Recognition of a DUF2141 domain by a helical minibinder

A protein surface built from strands and loops, with nonpolar side chains lying among charged ones, sets a partner two tasks at once. It must displace water from the nonpolar groups while leaving the nearby charges either solvated or suitably paired. This was the problem posed to a 92-residue minibinder by its target, a DUF2141 domain-containing protein from Carboxylicivirga. All structures and binding effects described here were computed, and none was measured.

Target sequence: METVILSAKNRNEYVELTTGVKLVTIEVSRQNCKDVLLEVVDEQGQSKGKPLEKWLPQIKAKNIAGLRFMMNDFSTKPIEIKLTWK

Starting binder sequence: SEEEERERALDEIIDVFLEAQRGYEKAKAKAEALGSEELKRKVAEAARYAREFLNLIVIADREGLALDPELRGKVESLKRKIEKLVEEVLNA

Modelled complex:
Amino acid sequence: METVILSAKNRNEYVELTTGVKLVTIEVSRQNCKDVLLEVVDEQGQSKGKPLEKWLPQIKAKNIAGLRFMMNDFSTKPIEIKLTWK
Amino acid sequence: SEEEERERALDEIIDVFLEAQRGYEKAKAKAEALGSEELKRKVAEAARYAREFLNLIVIADREGLALDPELRGKVESLKRKIEKLVEEVLNA
Repeated sequence: METVILSAKNRNEYVELTTGVKLVTIEVSRQNCKDVLLEVVDEQGQSKGKPLEKWLPQIKAKNIAGLRFMMNDFSTKPIEIKLTWK
Repeated sequence: SEEEERERALDEIIDVFLEAQRGYEKAKAKAEALGSEELKRKVAEAARYAREFLNLIVIADREGLALDPELRGKVESLKRKIEKLVEEVLNA
């Protein structure tokens, strides 16, 4: 399990996953997911971005190499996102 | 459907943003490597536009405005401003 914390001082976080990941489970409060854009990156370097809430509760794909979280200016409170993958 | 069209439009706007962000990251790396205060100021300005762009994506999503011409005009304007600053840094 990994925990990502986004804040006014750190609005952009990238999480690199282990090889062969096909499923990421995302735990975040519904209030907190509205201000985050999540870019999902595959092992070939291709990516797709969507608002975080549209990825919930799970990302299922052929391969998942990394996740980039980007918090907008509208959120002033820290946002905690918990991740598990396999 | 209209909802599907809006979703595709939002995806397009997000793709534009991600491309601009990649250019910005390259410009940021160059300004840091050179230690140029002029280039760092341009990178900081591009960063401000990129944050504005991200805020606009949230608005487009929440209010269903991904097809709205005024919003799309703002998207194009932010894209061009970021690209110009990035080009100036990368060509320096």

In the starting model, the binder's first helix laid Ile14 and Phe17 against target Leu37, while Leu18 and Arg22 met target Glu39. Its second helix set Leu54 against target Leu37, Met70 and Asn72, and brought Asn55, Val58 and Ile59 to the target loop running from Asn72 to Phe74. Each step applied substitutions chosen by a script to the running best, initially this design.

In the presence of glutamate 7 to glutamine and leucine 18 to aspartate, predicted binding appeared greatly diminished. On the first helix, Glu7 had formed a salt bridge with target Lys54, and Leu18 had rested against target Glu39. The variant could not be placed reliably on the target. Losing a charge pair and bringing a carboxylate near Glu39 were both plausible causes.

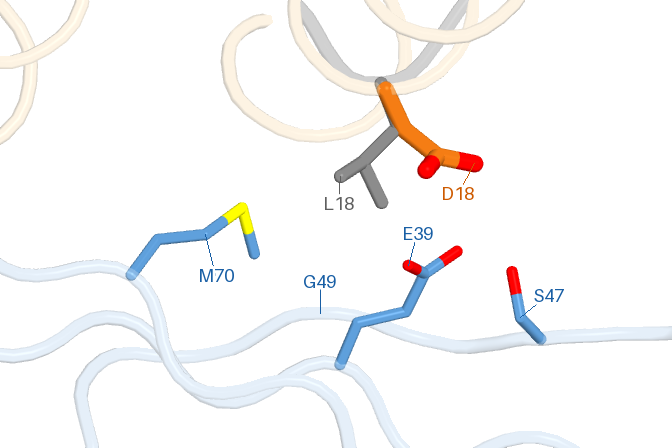
Leucine 18 to aspartate, laid onto the earlier pose near target Glu39 and Met70, with the old side chain gray, the new one orange and target residues blue. These views use one predicted model apiece and draw its polar contacts as dashes; the text counts only contacts that most of the models share.

The next step concerned alanine 47 to glycine and serine 77 to glutamate. The pair helped predicted binding and was carried forward. Neither position, in the second and third helices respectively, made steady contact with the target before or after. Binder Arg51 ceased to lie against target Asp73 but kept its salt bridge, and the contacts did not explain the gain.

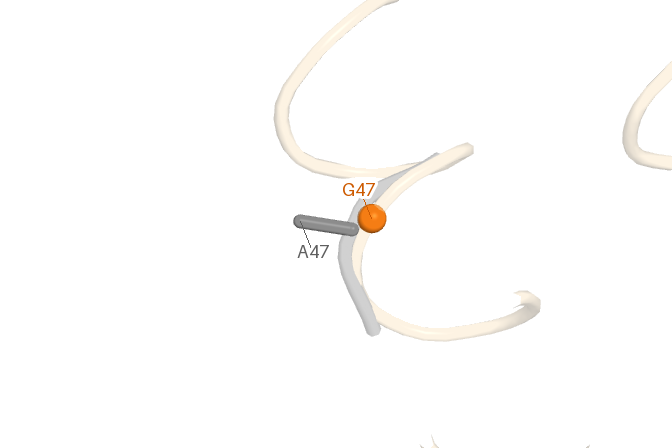
Alanine 47 to glycine, with no target residue near enough to be drawn.

With asparagine 55 to histidine and aspartate 61 to leucine in place, the binder was predicted to underperform the running best by a wide margin. Asn55 had made hydrogen bonds to target Asp73, including its backbone, and Asp61 had paired with target Lys54. No dependable binding mode emerged. The imidazole may have missed the amide's hydrogen-bond geometry, and leucine offered no charge to pair.

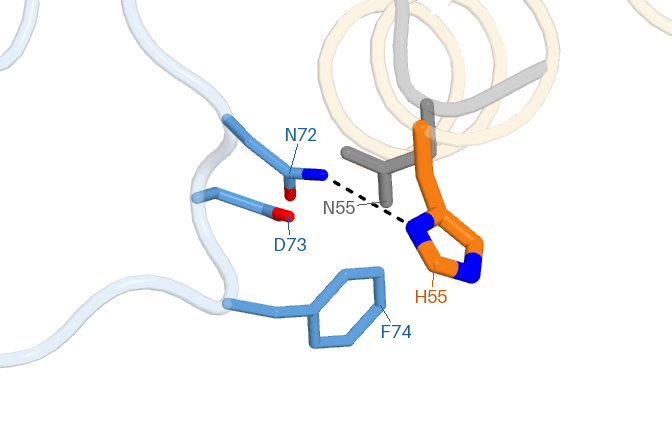
Asparagine 55 to histidine beside target Asn72, Asp73 and Phe74.

Set against the running best, the variant with leucine 18 to phenylalanine and leucine 54 to tyrosine was computed to bind far more weakly. Leu18 had lain against target Glu39 and Met70, and Leu54 against Leu37, Met70 and Asn72. With both replaced, the binder's position became uncertain, perhaps because a rigid ring fitted one or both spaces poorly.

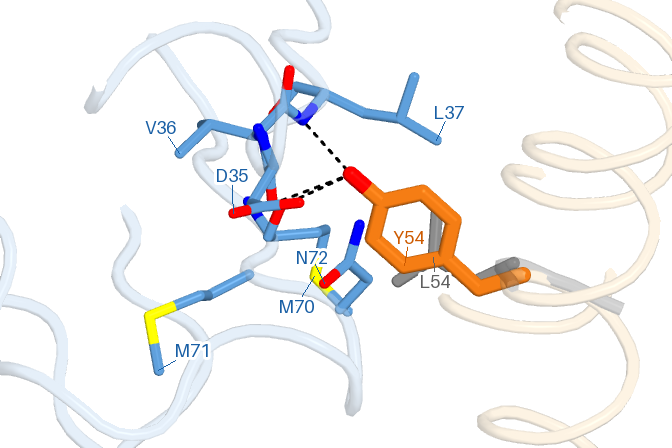
Leucine 54 to tyrosine near target Leu37, Met70 and Asn72.

What happened with aspartate 11 to glutamate and leucine 54 to tryptophan was that predicted binding fell steeply. Asp11, on the first helix, had formed a salt bridge with target Lys50, and glutamate preserved its charge. Suspicion therefore fell on the bulky indole facing target Leu37 and Met70, although there was no trustworthy complex in which to check this.

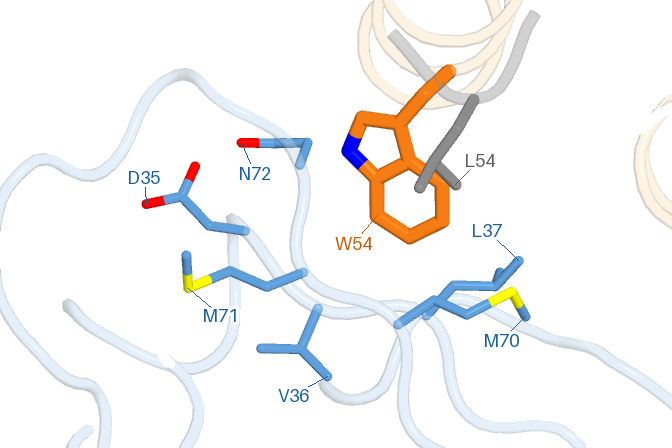
Leucine 54 to tryptophan near target Leu37, Met70 and Asn72.

In the presence of phenylalanine 17 to leucine and leucine 54 to phenylalanine, modelled binding appeared much reduced. The original residues had reached target Leu37 and Met70 from different helices. Exchanging them preserved the binder's composition but left no convincing arrangement on the target, which suggested that this patch was sensitive to shape as well as hydrophobicity.

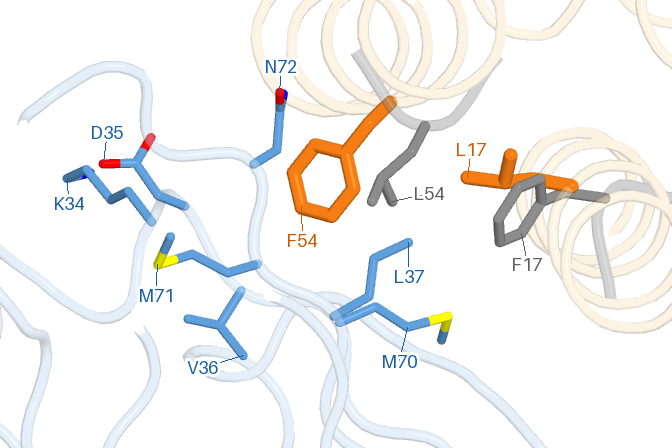
Leucine 54 to phenylalanine and phenylalanine 17 to leucine near target Leu37 and Met70.

Next came glutamate 25 to isoleucine, arginine 51 to asparagine and valine 58 to glutamate. Together they hurt predicted binding severely, and the binder adopted a different pose. Position 25 traded a glancing contact with target Arg68 for packing against Pro57, while position 51 lost its salt bridge to target Asp73 and found no steady partner. Val58 had lain against target Asn72 and Phe74, whereas Glu58 paired with target Lys86. The cost of burying a carboxylate in the old site may have encouraged the move.

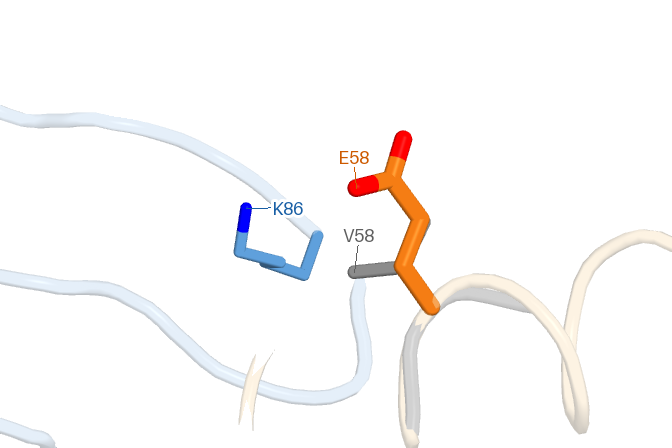
Valine 58 to glutamate beside target Lys86, with the old binder laid onto the new pose.

With leucine 10 to serine, aspartate 15 to asparagine and leucine 18 to tryptophan in place, the binder fell far short of the running best in the predictions. Leu10 and Asp15 had only grazed target Lys54 and Lys48, whereas Leu18 had sat against target Glu39 and Met70. Crowding by tryptophan was thus a reasonable guess, but the geometry of the new complex remained unresolved.

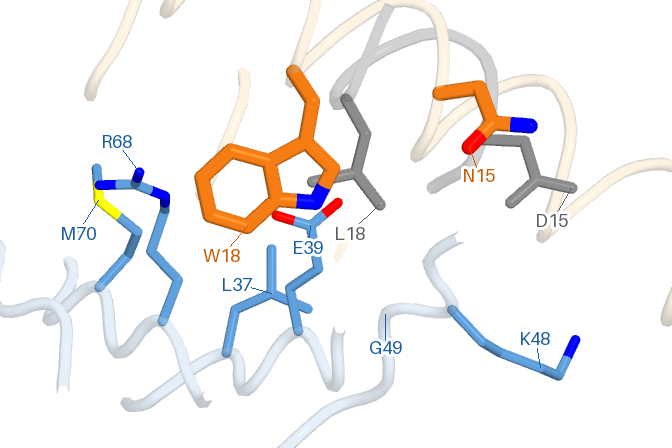
Leucine 18 to tryptophan and aspartate 15 to asparagine near target Glu39, Lys48 and Met70.

Compared with the running best, the variant with glutamate 25 to leucine and leucine 54 to valine was expected to bind much more weakly. Position 25 still only brushed target Arg68. Val54 reached target Asn72 but no longer Leu37 or Met70, and binder Asn55 lost a hydrogen bond to target Asp73. Valine was apparently too short to span the patch, and new contacts from binder Gln21 and Arg51 did not compensate.

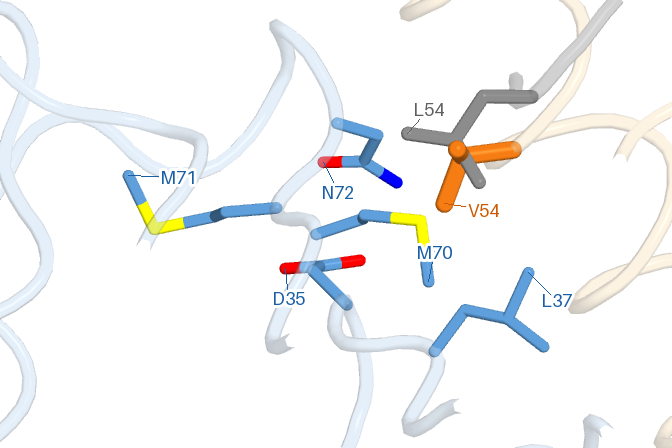
Leucine 54 to valine near target Leu37, Met70 and Asn72.

With aspartate 15 to glutamate, phenylalanine 17 to tryptophan and aspartate 61 to tyrosine, predicted binding went down. Glu15 stayed at the fringe, and Trp17 retained contact with target Leu37 and Met70. Tyr61 replaced the salt bridge with packing against target Lys34, Pro51 and Lys54 and a hydrogen bond to Glu53, while binder Val58 lost target Phe74. The added contacts may have been worth less than those surrendered.

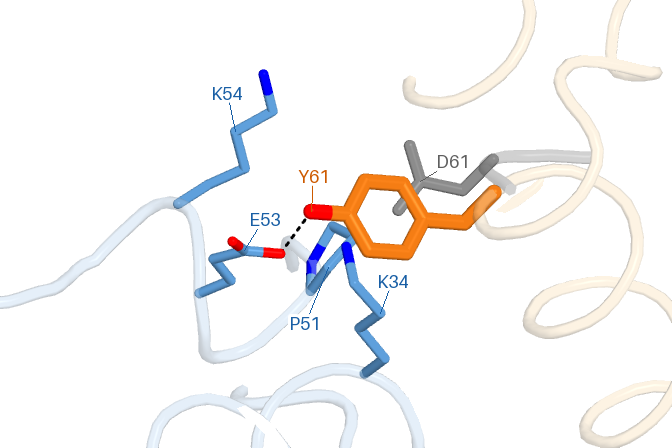
Aspartate 61 to tyrosine among target Lys34, Pro51, Glu53 and Lys54.

In the presence of aspartate 15 to glutamate, valine 58 to leucine and leucine 65 to asparagine, predicted binding appeared enhanced, and all three entered the running best. Where Val58 had met target Asn72 and Phe74, Leu58 lay against Asp35, Val36, Pro51 and Asn72. Binder Leu54 also gained target Met71, and binder Asp61 gained target Pro51. Since Glu15 only skimmed the target and loop position 65 had no steady contact, leucine's longer reach was the likeliest contributor, though it was not tested alone.

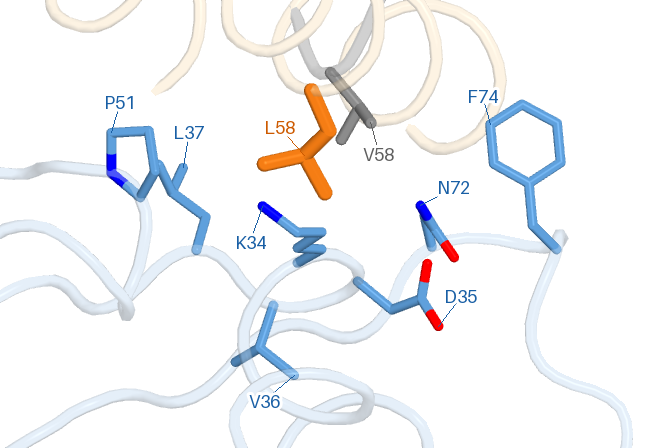
Valine 58 to leucine near target Asp35, Val36, Pro51, Asn72 and Phe74.

The following step brought asparagine 55 to threonine and leucine 58 to valine, which hurt predicted binding badly. Thr55 stayed against target Phe74 but lacked the hydrogen bond to the Asp73 backbone, and Val58 made only slight contact with target Lys34, Asp35 and Asn72. Both replacements were shorter and beta-branched, so lost reach and a poorer fit to the helix could each have mattered.

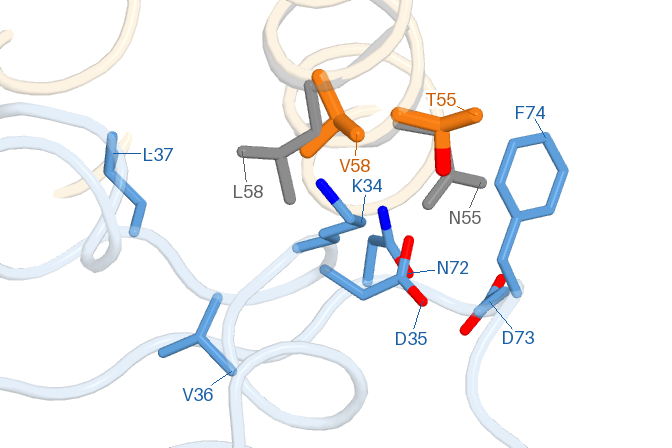
Leucine 58 to valine and asparagine 55 to threonine near target Asp35, Asn72, Asp73 and Phe74.

With glutamine 21 to tyrosine and arginine 22 to proline in place, the binder was computed to underperform the running best. Gln21 had lightly touched target Asn12 and Met70, and Tyr21 brushed only Asn12. Pro22 gave up the salt bridge to target Glu39 and made no steady contact. Lacking a backbone amide hydrogen, it may also have disturbed the first helix.

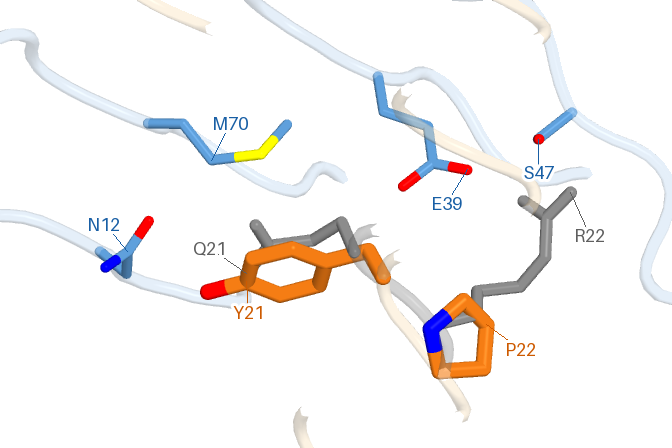
Glutamine 21 to tyrosine and arginine 22 to proline near target Asn12, Glu39 and Met70.

Against the running best, the variant with glutamate 15 to aspartate and leucine 58 to phenylalanine was predicted to bind more tightly, and it was carried forward. Position 15, restored to its original residue, had no steady contact. Phe58 kept the leucine's partners and added target Lys34 and Leu37, although binder Leu54 and Asp61 released target Met71 and Pro51. The broad ring probably covered this part of the surface more completely.

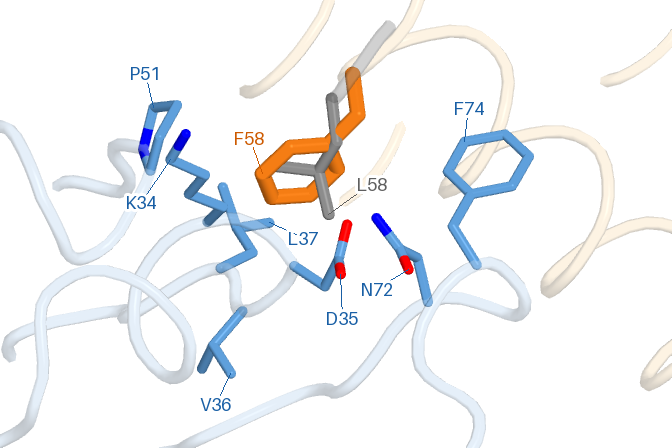
Leucine 58 to phenylalanine near target Lys34, Asp35, Val36, Leu37, Pro51 and Asn72.

What followed from leucine 10 to alanine and leucine 54 to phenylalanine was a large drop in predicted binding. Position 10 lost only a marginal contact with target Lys54. Phe54 kept target Leu37, Met70 and Asn72 and added Met71, but binder Phe17 lost both Leu37 and Met70, and binder Phe58 lost target Pro51. The new ring seemed to have won its place at its neighbours' expense.

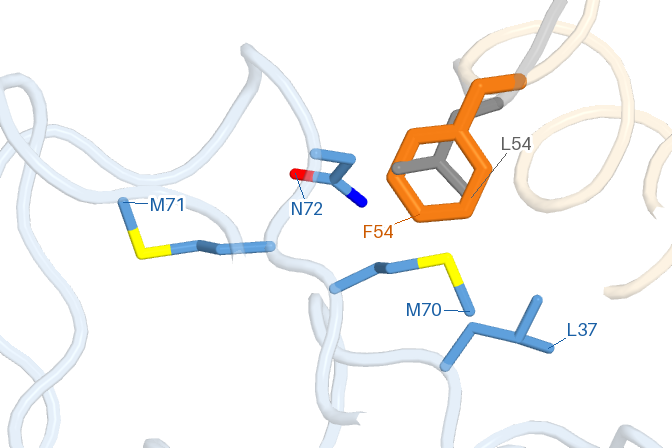
Leucine 54 to phenylalanine beside target Leu37, Met70, Met71 and Asn72.

In the presence of leucine 54 to lysine and isoleucine 59 to histidine, modelled binding appeared diminished. The binder's new lysine left the nonpolar patch for a hydrogen bond to the backbone of target Met71 and a salt bridge with Asp73. His59 lacked the isoleucine's contact with target Phe74, binder Phe58 lost target Lys34 and Pro51, and binder Asp61 lost its salt bridge. The polar gains, including links from binder Asp15 and Arg22 to target Lys48 and Ser47, apparently did not repay these losses.

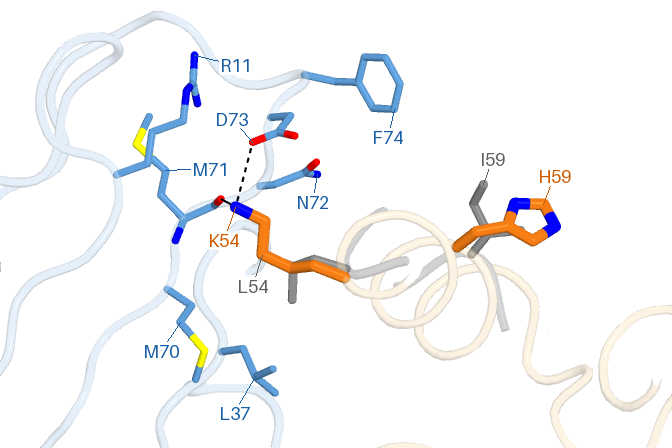
Leucine 54 to lysine and isoleucine 59 to histidine near target Leu37, Met71, Asp73 and Phe74.

The best design overall came from the fourteenth step and was predicted to bind far better than the start, with a confidently modelled interface. Its net substitutions were alanine 47 to glycine, valine 58 to phenylalanine, leucine 65 to asparagine and serine 77 to glutamate.

Final binder sequence: SEEEERERALDEIIDVFLEAQRGYEKAKAKAEALGSEELKRKVAEAGRYAREFLNLIFIADREGNALDPELRGKVEELKRKIEKLVEEVLNA

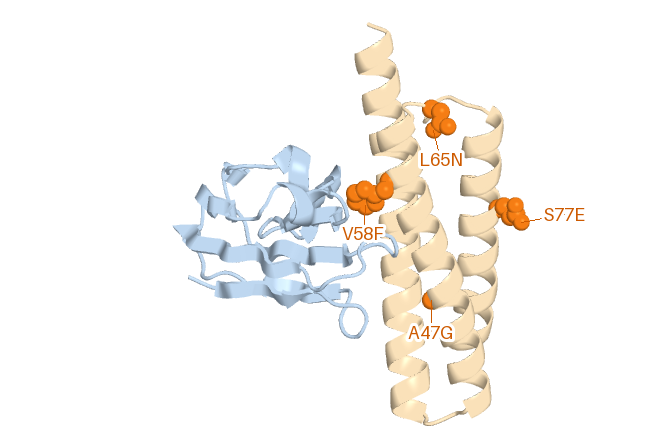
The whole final complex, with the target pale blue, the binder pale orange and the side chains that differ from the start as orange spheres.

Because substitutions always came in groups, the preferences of single positions remained inferences. The predictions favored a nonpolar core of binder Ile14, Phe17, Leu54 and Phe58 gathered around target Leu37, with Phe17 and Leu54 also covering Met70. Position 58 suited a large hydrophobic side chain, with phenylalanine ahead of leucine and leucine ahead of valine. Position 54 suited leucine, as every variant carrying an aromatic residue, valine or lysine there fared worse.

Around that core, the predictions favored keeping the amide of binder Asn55 for target Asp73, and the aliphatic Ile59 and Leu18 for target Phe74 and Glu39. The favored design also held salt bridges from binder Arg22, Asp61 and Arg62 to target Glu39, Lys54 and Asp35, respectively. The changes to avoid, on this evidence, were a ring or an acid at binder position 18, proline at 22, a carboxylate at 58, and the loss of the amide at 55 or the charge at 61.